# Mutations in a nanobody directed at a DUF4019 domain-containing protein

The target was a bacterial DUF4019 domain-containing protein.

Target sequence: MNEHDGQVDEARAAAEAWLAWVDRGDAHEAWRRASELFRRMVSEEKWRESLERAQLPVGRAVSRTFRSGTYTTELPGAPDGEYVVLEYATTFERKRNGVETVTMQREADGEWRLSGYYIR

Starting nanobody (VHH), numbered sequentially along the chain: QVQLVESGGRLVQTGGSLRLSCAASGDTFSIERMGWFRQAPGKEREFVAAIPVSGDSTYYADSVAGRFTISRDNAKNTVALQMNSLKPEDTAIYYCAAAEHPFLFGYWDYWGQGTQVTVSS

Computed backbone of the complex, before any changes:
Amino acid sequence: MNEHDGQVDEARAAAEAWLAWVDRGDAHEAWRRASELFRRMVSEEKWRESLERAQLPVGRAVSRTFRSGTYTTELPGAPDGEYVVLEYATTFERKRNGVETVTMQREADGEWRLSGYYIR
Amino acid sequence: QVQLVESGGRLVQTGGSLRLSCAASGDTFSIERMGWFRQAPGKEREFVAAIPVSGDSTYYADSVAGRFTISRDNAKNTVALQMNSLKPEDTAIYYCAAAEHPFLFGYWDYWGQGTQVTVSS
Repeated sequence: MNEHDGQVDEARAAAEAWLAWVDRGDAHEAWRRASELFRRMVSEEKWRESLERAQLPVGRAVSRTFRSGTYTTELPGAPDGEYVVLEYATTFERKRNGVETVTMQREADGEWRLSGYYIR
Repeated sequence: QVQLVESGGRLVQTGGSLRLSCAASGDTFSIERMGWFRQAPGKEREFVAAIPVSGDSTYYADSVAGRFTISRDNAKNTVALQMNSLKPEDTAIYYCAAAEHPFLFGYWDYWGQGTQVTVSS
């Protein structure tokens, strides 16, 4: 059992709750529920534009399988803190072998919140 | 392809000020963020400051907040770091970085070669 399996499980649960907003097409709630770091660096308008641009070629997520979660306190290029980088194998309507990378950050209140999202 | 070149690093006294500059060239229209990082001898590279190409927000590591200011001149594709109230623990190689992805704070696509800042007692 890895030392951080508990944190990864908590972050994964929070990530999947967050992904549900994206899957519903509710970009506003997805942004509002993200971390303060994310919200300060990415305006809601830029979030909507960038998400739409990322989603257009692939369509809606059809199914999603958890692949891995990596806990780290040192994420290169980010402020110090607690992070979990999660990867999912995701079938989209127009891409069968997609990957979603979701980065969760533990905030001062102890909650895990979204600080990164990428579709490839 | 983007190239980043830092300048301005030098030796300064504790309490002093220094301004670093970073010039970006090449295919820069795809850049979404720029930032500064530093690496002290024997330590991991750490985040210092970031600024998005669009939007108004800046973000700083706690260790430099209130002392350092990041700024950007999009017309000249440059980013600067004004460093005030310098301390010996600010001694490091300072790297400019740029990212094409607004959402992946741990992923920076381009890095400069670095400029040395040394703060003496």

All structures and binding outcomes were computed rather than measured.

## Trial 1: P52->L

The binder mutation P52->L, in CDR2, left predicted binding unchanged and was not kept. It replaced a rigid proline with a larger, more flexible hydrophobic residue. Neither version could be placed reliably on the target, so there were no contacts to compare.

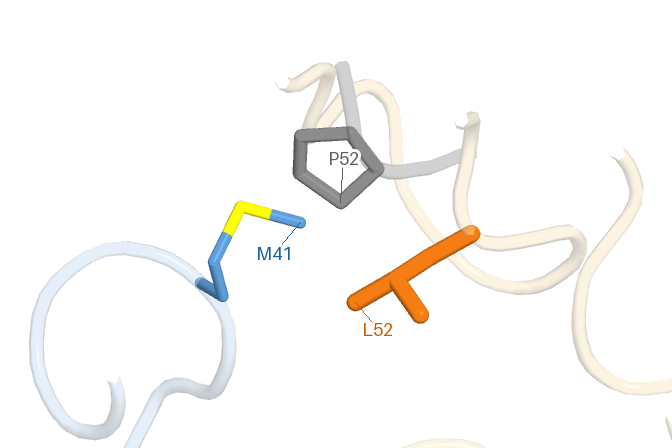
Binder P52->L near target M41, with the old side chain in gray, the new one in orange and the target in blue. In every panel, a dashed line is a polar contact in that particular model; some don't hold up in repeat predictions, and the text doesn't count them.

## Trial 2: I51->L

I51->L, also in CDR2, was predicted to be neither helpful nor harmful, and I51 stayed. The exchange moved the side-chain branch while preserving size and hydrophobicity. The binding mode was uncertain with either isomer.

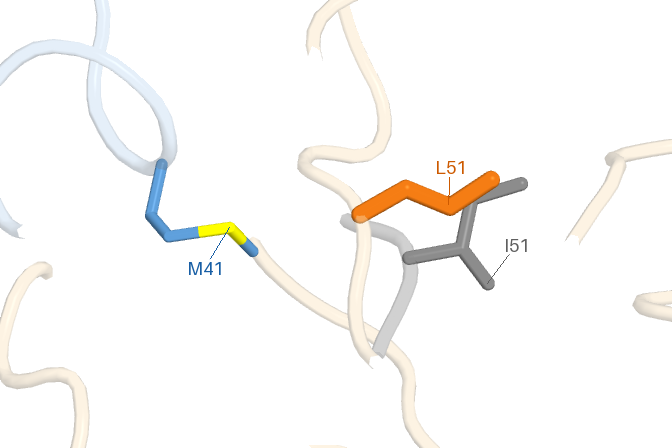
Binder I51->L, shown with target M41.

## Trial 3: F105->R

With F105->R in CDR3, the design ranked lower than the parent sequence, the best design so far, and was dropped. An aromatic ring suited to burial gave way to a charged group that is costly to remove from water. This may have been the cause, but neither model gave trustworthy contacts.

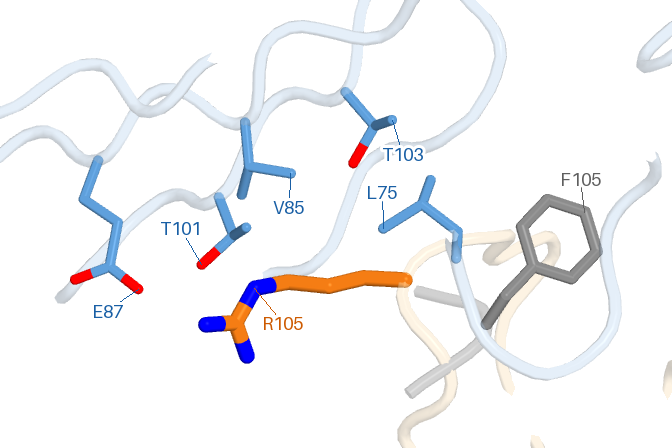
Binder F105->R with target L75, V85, E87, T101 and T103, the old binder superimposed on the new pose.

## Trial 4: W108->Y

Predicted binding was unchanged by W108->Y in CDR3, and tryptophan was retained. Tyrosine offered a smaller aromatic ring that could still donate a hydrogen bond. The nanobody's position on the target remained unresolved.

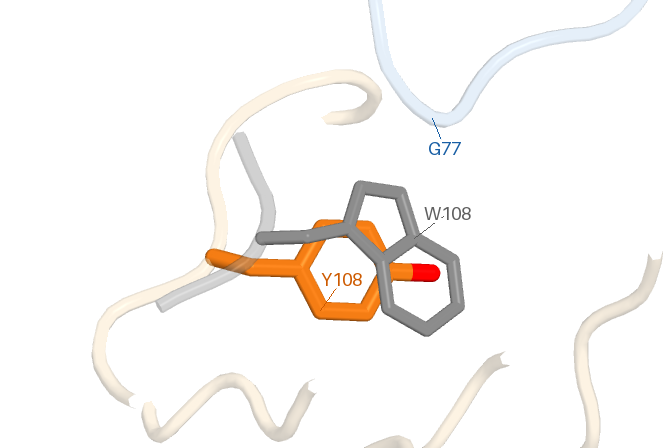
Binder W108->Y beside target G77.

## Trial 5: S57->A

S57->A in CDR2 was neither favored nor disfavored by the calculation and was set aside. It removed a hydroxyl group from a small side chain. No dependable interface was modelled with or without that group.

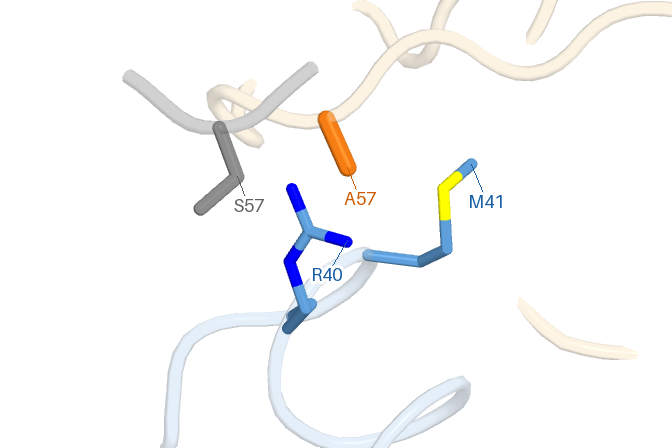
Binder S57->A with target R40 and M41.

## Trial 6: L104->S

The CDR3 mutation L104->S ranked about level with the parent sequence, which kept its leucine. Although a hydrophobic side chain became small and polar, both poses were uncertain, so the result said little about what a defined interface would need here.

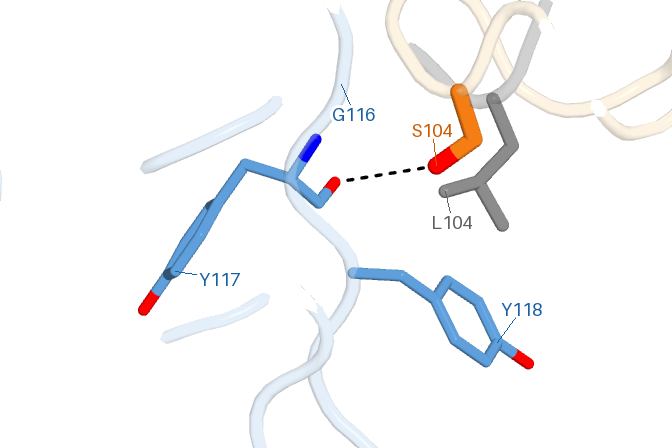
Binder L104->S alongside target G116, Y117 and Y118.

## Trial 7: E32->R

E32->R in CDR1 reduced predicted binding and was rejected. It lengthened the side chain and reversed its charge from negative to positive. An electrostatic penalty was plausible, but no target partner could be assigned to either residue.

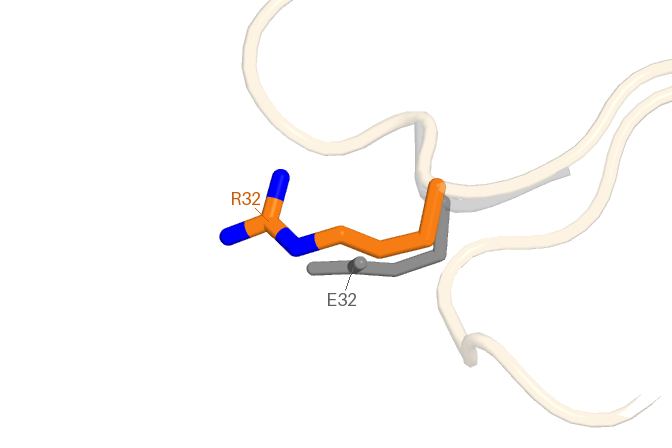
Binder E32->R, with the old binder superimposed on the new pose and no target residue near enough to draw.

## Trial 8: Y59->D

A nanobody carrying Y59->D in CDR2 was predicted to bind more weakly, so Y59 stayed. Aspartate removed a broad aromatic surface and added a negative charge. Without a reliable complex, the two effects could not be separated.

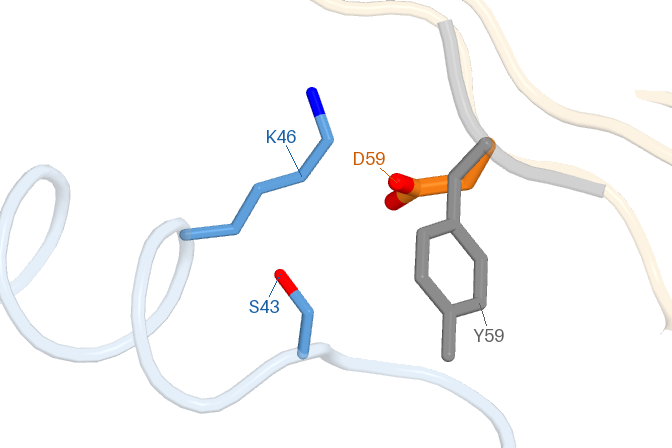
Binder Y59->D with target S43 and K46, the old binder overlaid on the new pose.

## Trial 9: P102->I

P102->I in CDR3 was predicted to be harmless but brought no gain and was not adopted. Isoleucine lifted proline's backbone constraint and added hydrophobic bulk. The binding mode was undetermined in both cases.

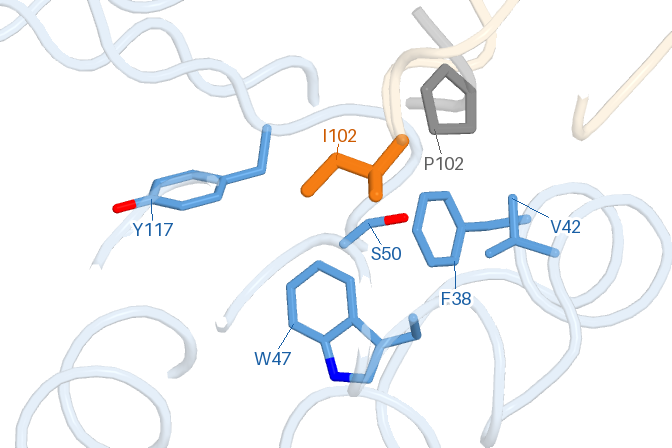
Binder P102->I with target F38, V42, W47, S50 and Y117.

## Trial 10: F103->I/W108->T

The double mutation F103->I/W108->T left predicted binding about the same, and the parent sequence stood. Two aromatic CDR3 residues became smaller, beta-branched ones. Neither design had a credible pose, and the individual effects of the two mutations were unknown.

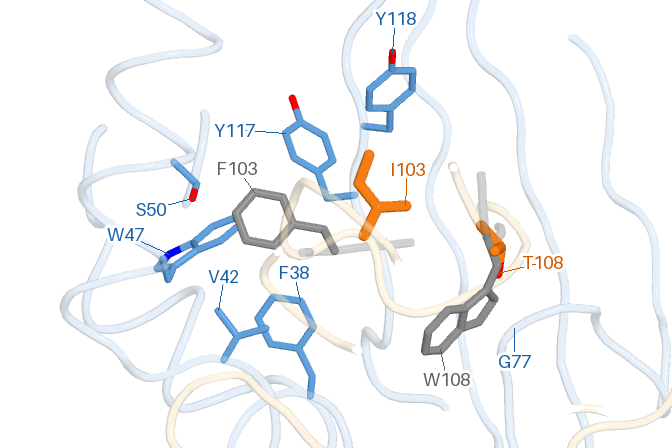
Binder F103->I/W108->T with target F38, V42, W47, S50, G77, Y117 and Y118.

## Trial 11: Y107->R

Y107->R in CDR3 greatly improved predicted binding, and this design became the parent sequence. The nanobody could now be placed on the target, whereas its position with Y107 had been uncertain. R107 itself made no consistent contact with the target, so its contacts did not explain the gain. Exchanging an aromatic ring for a flexible, charged side chain may have acted indirectly, for example by changing how CDR3 presented its hydrophobic residues.

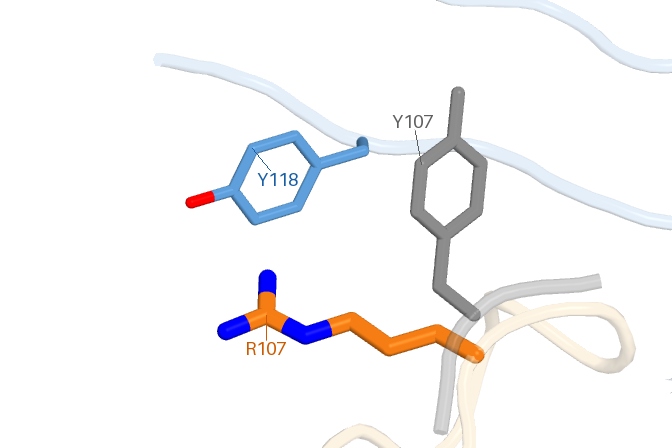
Binder Y107->R, shown with target Y118.

## Trial 12: L104->Y

L104->Y in CDR3 was disfavored by the calculation and discarded. Leucine had rested against Y118, on a target strand, while tyrosine found no stable target partner. The longer, more rigid side chain probably fitted poorly against that ring. Serine had been tolerated here in trial 6, but in a design with no defined packing to lose.

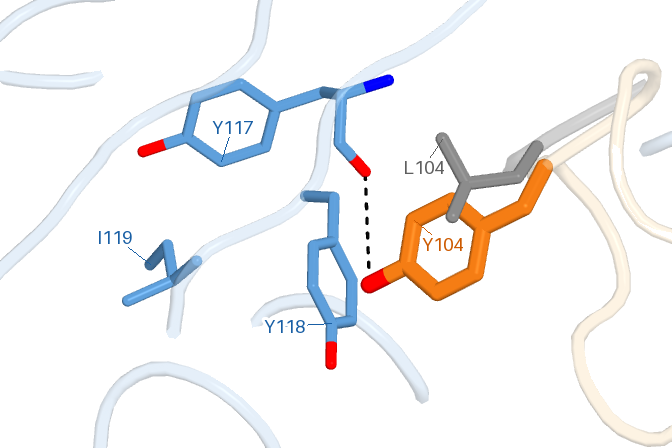
Binder L104->Y alongside target Y117, Y118 and I119.

## Trial 13: P102->L

The CDR3 mutation P102->L was predicted to be harmful, and proline was retained. P102 had only grazed target V42, K46 and S50, whereas leucine lay against target Y117.

Contacts also shifted elsewhere. Binder E32 gained a salt bridge with target R53, binder F37 met target P76, and binder F47 moved from target A78 and P79 to G77. Binder E46 also left the vicinity of the like-charged target D80. These changes suggested that the nanobody had settled into a poorer overall arrangement despite some attractive new contacts. Proline may have supported the loop shape of the parent pose, a role that need not have shown with isoleucine in trial 9, before any pose was defined.

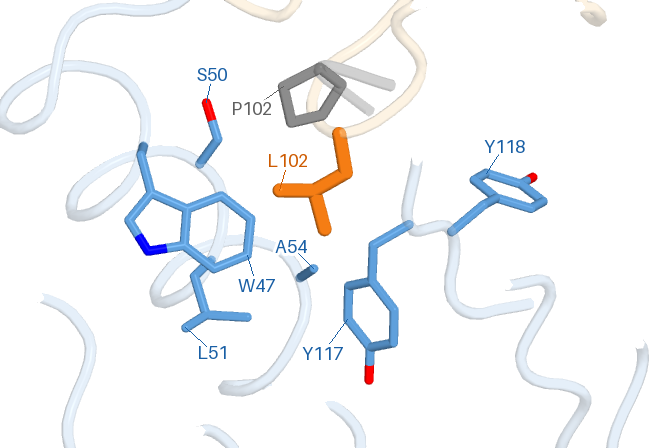
Binder P102->L with target W47, S50, L51, A54, Y117 and Y118, the old binder overlaid on the new pose.

## Trial 14: F103->V

With F103->V in CDR3, the nanobody was predicted to bind far more weakly, and the mutation was rejected. F103 had nestled among target F38, V42, W47, S50 and Y117, a largely hydrophobic pocket between helices and a strand. With valine, the nanobody could no longer be positioned reliably. The short, beta-branched side chain probably could not reach far enough into the pocket to anchor the loop.

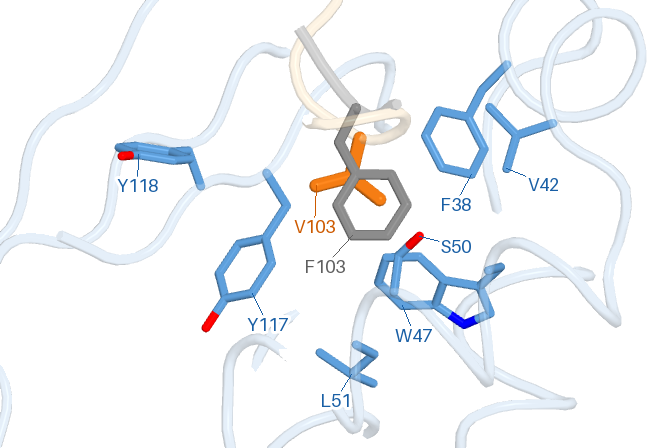
Binder F103->V with target F38, V42, W47, S50, L51, Y117 and Y118.

## Trial 15: T58->S/G106->S

T58->S/G106->S ranked higher than the parent sequence, and both mutations were carried forward alongside R107. In CDR2, the backbone of T58 had formed a hydrogen bond to target R40, which S58 only brushed in this model. In CDR3, G106 had made glancing contact with target P76, G77 and A78, while S106 packed against L75 of the same target loop. Serine may have added useful surface there or restrained CDR3, but neither mutation was tested alone, so the gain belonged to the pair.

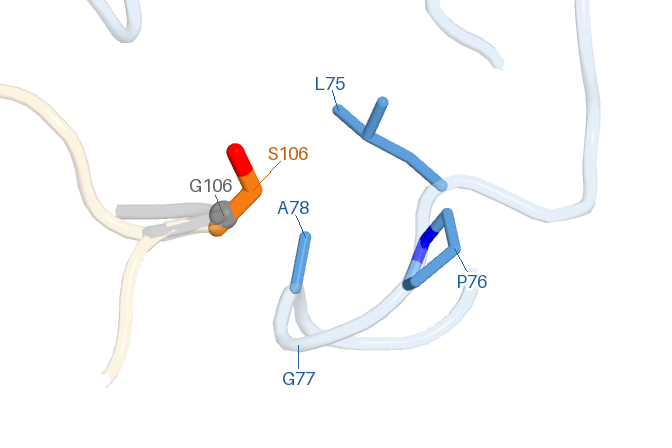
Binder G106->S beside target L75, P76, G77 and A78.

## Trial 16: S54->E

S54->E in CDR2 made no appreciable difference to predicted binding and was not kept. Serine and glutamate both made only marginal contact with target K46, and no salt bridge appeared despite the complementary charge. Binder Y59 also lost its packing against target M41. Position 54 was probably too peripheral for the added charge to help much.

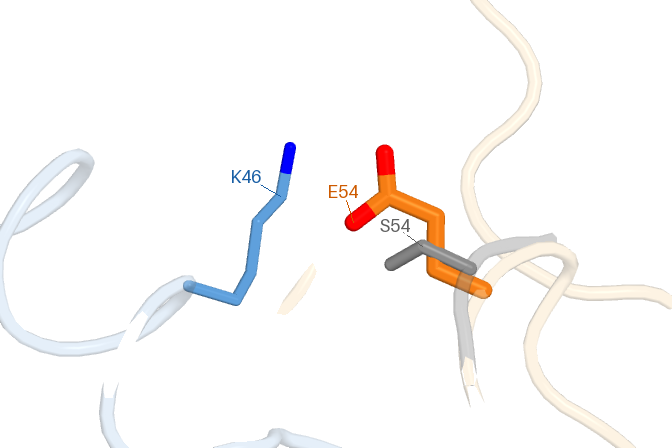
Binder S54->E near target K46.

## Trial 17: G55->N

Predicted binding was reduced by G55->N in CDR2, so glycine stayed. G55 had no persistent target contact, and asparagine only skimmed target R40, M41 and S43. Binder E44 also ceased to lie near the like-charged target E74. These contacts did not account for the loss. One possibility was that the loop needed a backbone conformation more accessible to glycine.

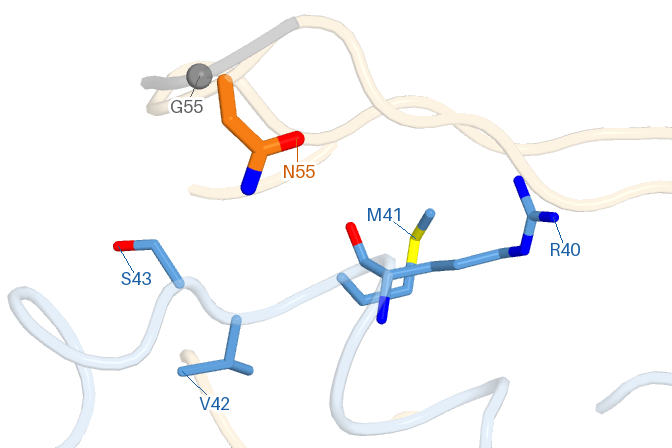
Binder G55->N with target R40, M41, V42 and S43.

## Trial 18: F103->L

The design with F103->L in CDR3 was predicted to bind more tightly and replaced the parent sequence. Leucine preserved the packing against target F38, V42, W47 and S50. Where phenylalanine had packed against target Y117, L103 formed a backbone-to-backbone hydrogen bond with it. The like charges of binder E44 and target E74 also separated.

Leucine was apparently long enough to occupy the pocket, yet compact enough to let the two backbones meet. Unlike valine, it branches one carbon farther from the backbone. Isoleucine had given no gain in trial 10, but it was beta-branched and had been tested with a second mutation and without R107.

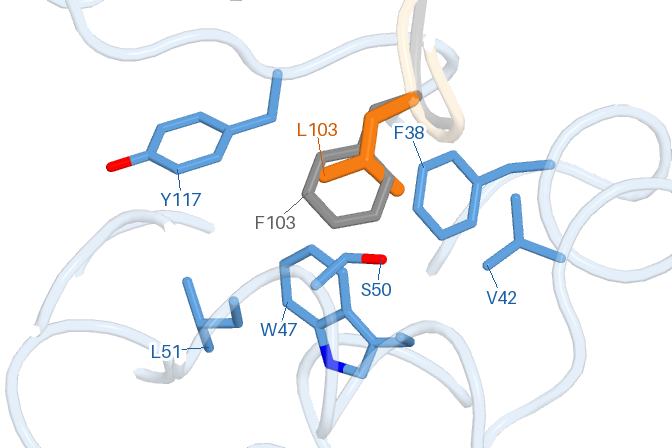
Binder F103->L with target F38, V42, W47, S50, L51 and Y117.

## Final design

The best design carried T58->S/F103->L/G106->S/Y107->R. It ranked far higher than the starting nanobody, and its interface was predicted with moderate confidence.

Final sequence: QVQLVESGGRLVQTGGSLRLSCAASGDTFSIERMGWFRQAPGKEREFVAAIPVSGDSSYYADSVAGRFTISRDNAKNTVALQMNSLKPEDTAIYYCAAAEHPLLFSRWDYWGQGTQVTVSS

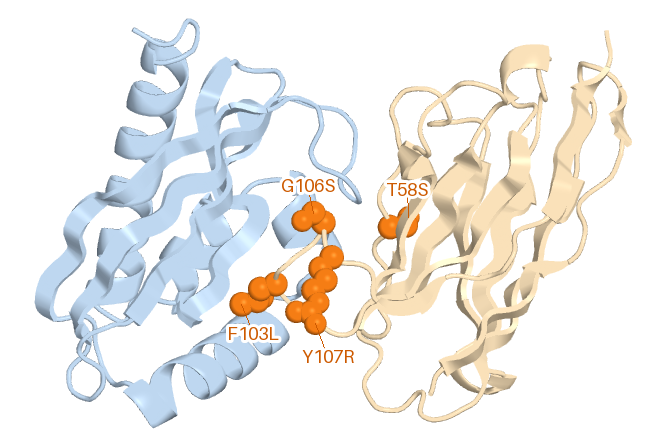
The final complex, with the target in pale blue, the binder in pale orange and side chains that differ from the start as orange spheres.

## What the predictions favored for this target

The predictions favored a hydrophobic CDR3 set between the target's helices and strands. Leucine was the best residue tried at binder position 103, in the pocket formed by target F38, V42, W47 and S50. Beside it, binder F105 covered target L37, F38, M41, V42 and S115. Binder H101 and L104 lay against target Y118, and binder P102 against target S50. Arginine was strongly preferred to tyrosine at binder position 107, although it had no steady partner.

Aromatic binder residues engaged the target loop from L75 to D80. Framework F37 and F47 covered target G77 to P79, binder W108 hydrogen-bonded to the backbone of target G77, and binder Y59 spanned target L37 and P79. Serines at binder positions 58 and 106 were favored as a pair, with S106 against target L75 and the S58 backbone hydrogen-bonded to target R40 in the final model. Binder P52 and S57 met target M41 and R40, respectively, and acidic binder E32 formed a salt bridge with target K46. Binder E46 remained near target D80, a possible repulsion that no mutation addressed directly.

The calculations argued most strongly against shortening binder residue 103 to valine, and also against leucine at 102, tyrosine at 104 and asparagine at 55. Reversing the charge of E32 and replacing the aromatic Y59 or F105 with a charged residue were disfavored too. Those results came before a pose was defined, but they agreed with the final model in favoring an acidic side chain at 32 and aromatic ones at 59 and 105.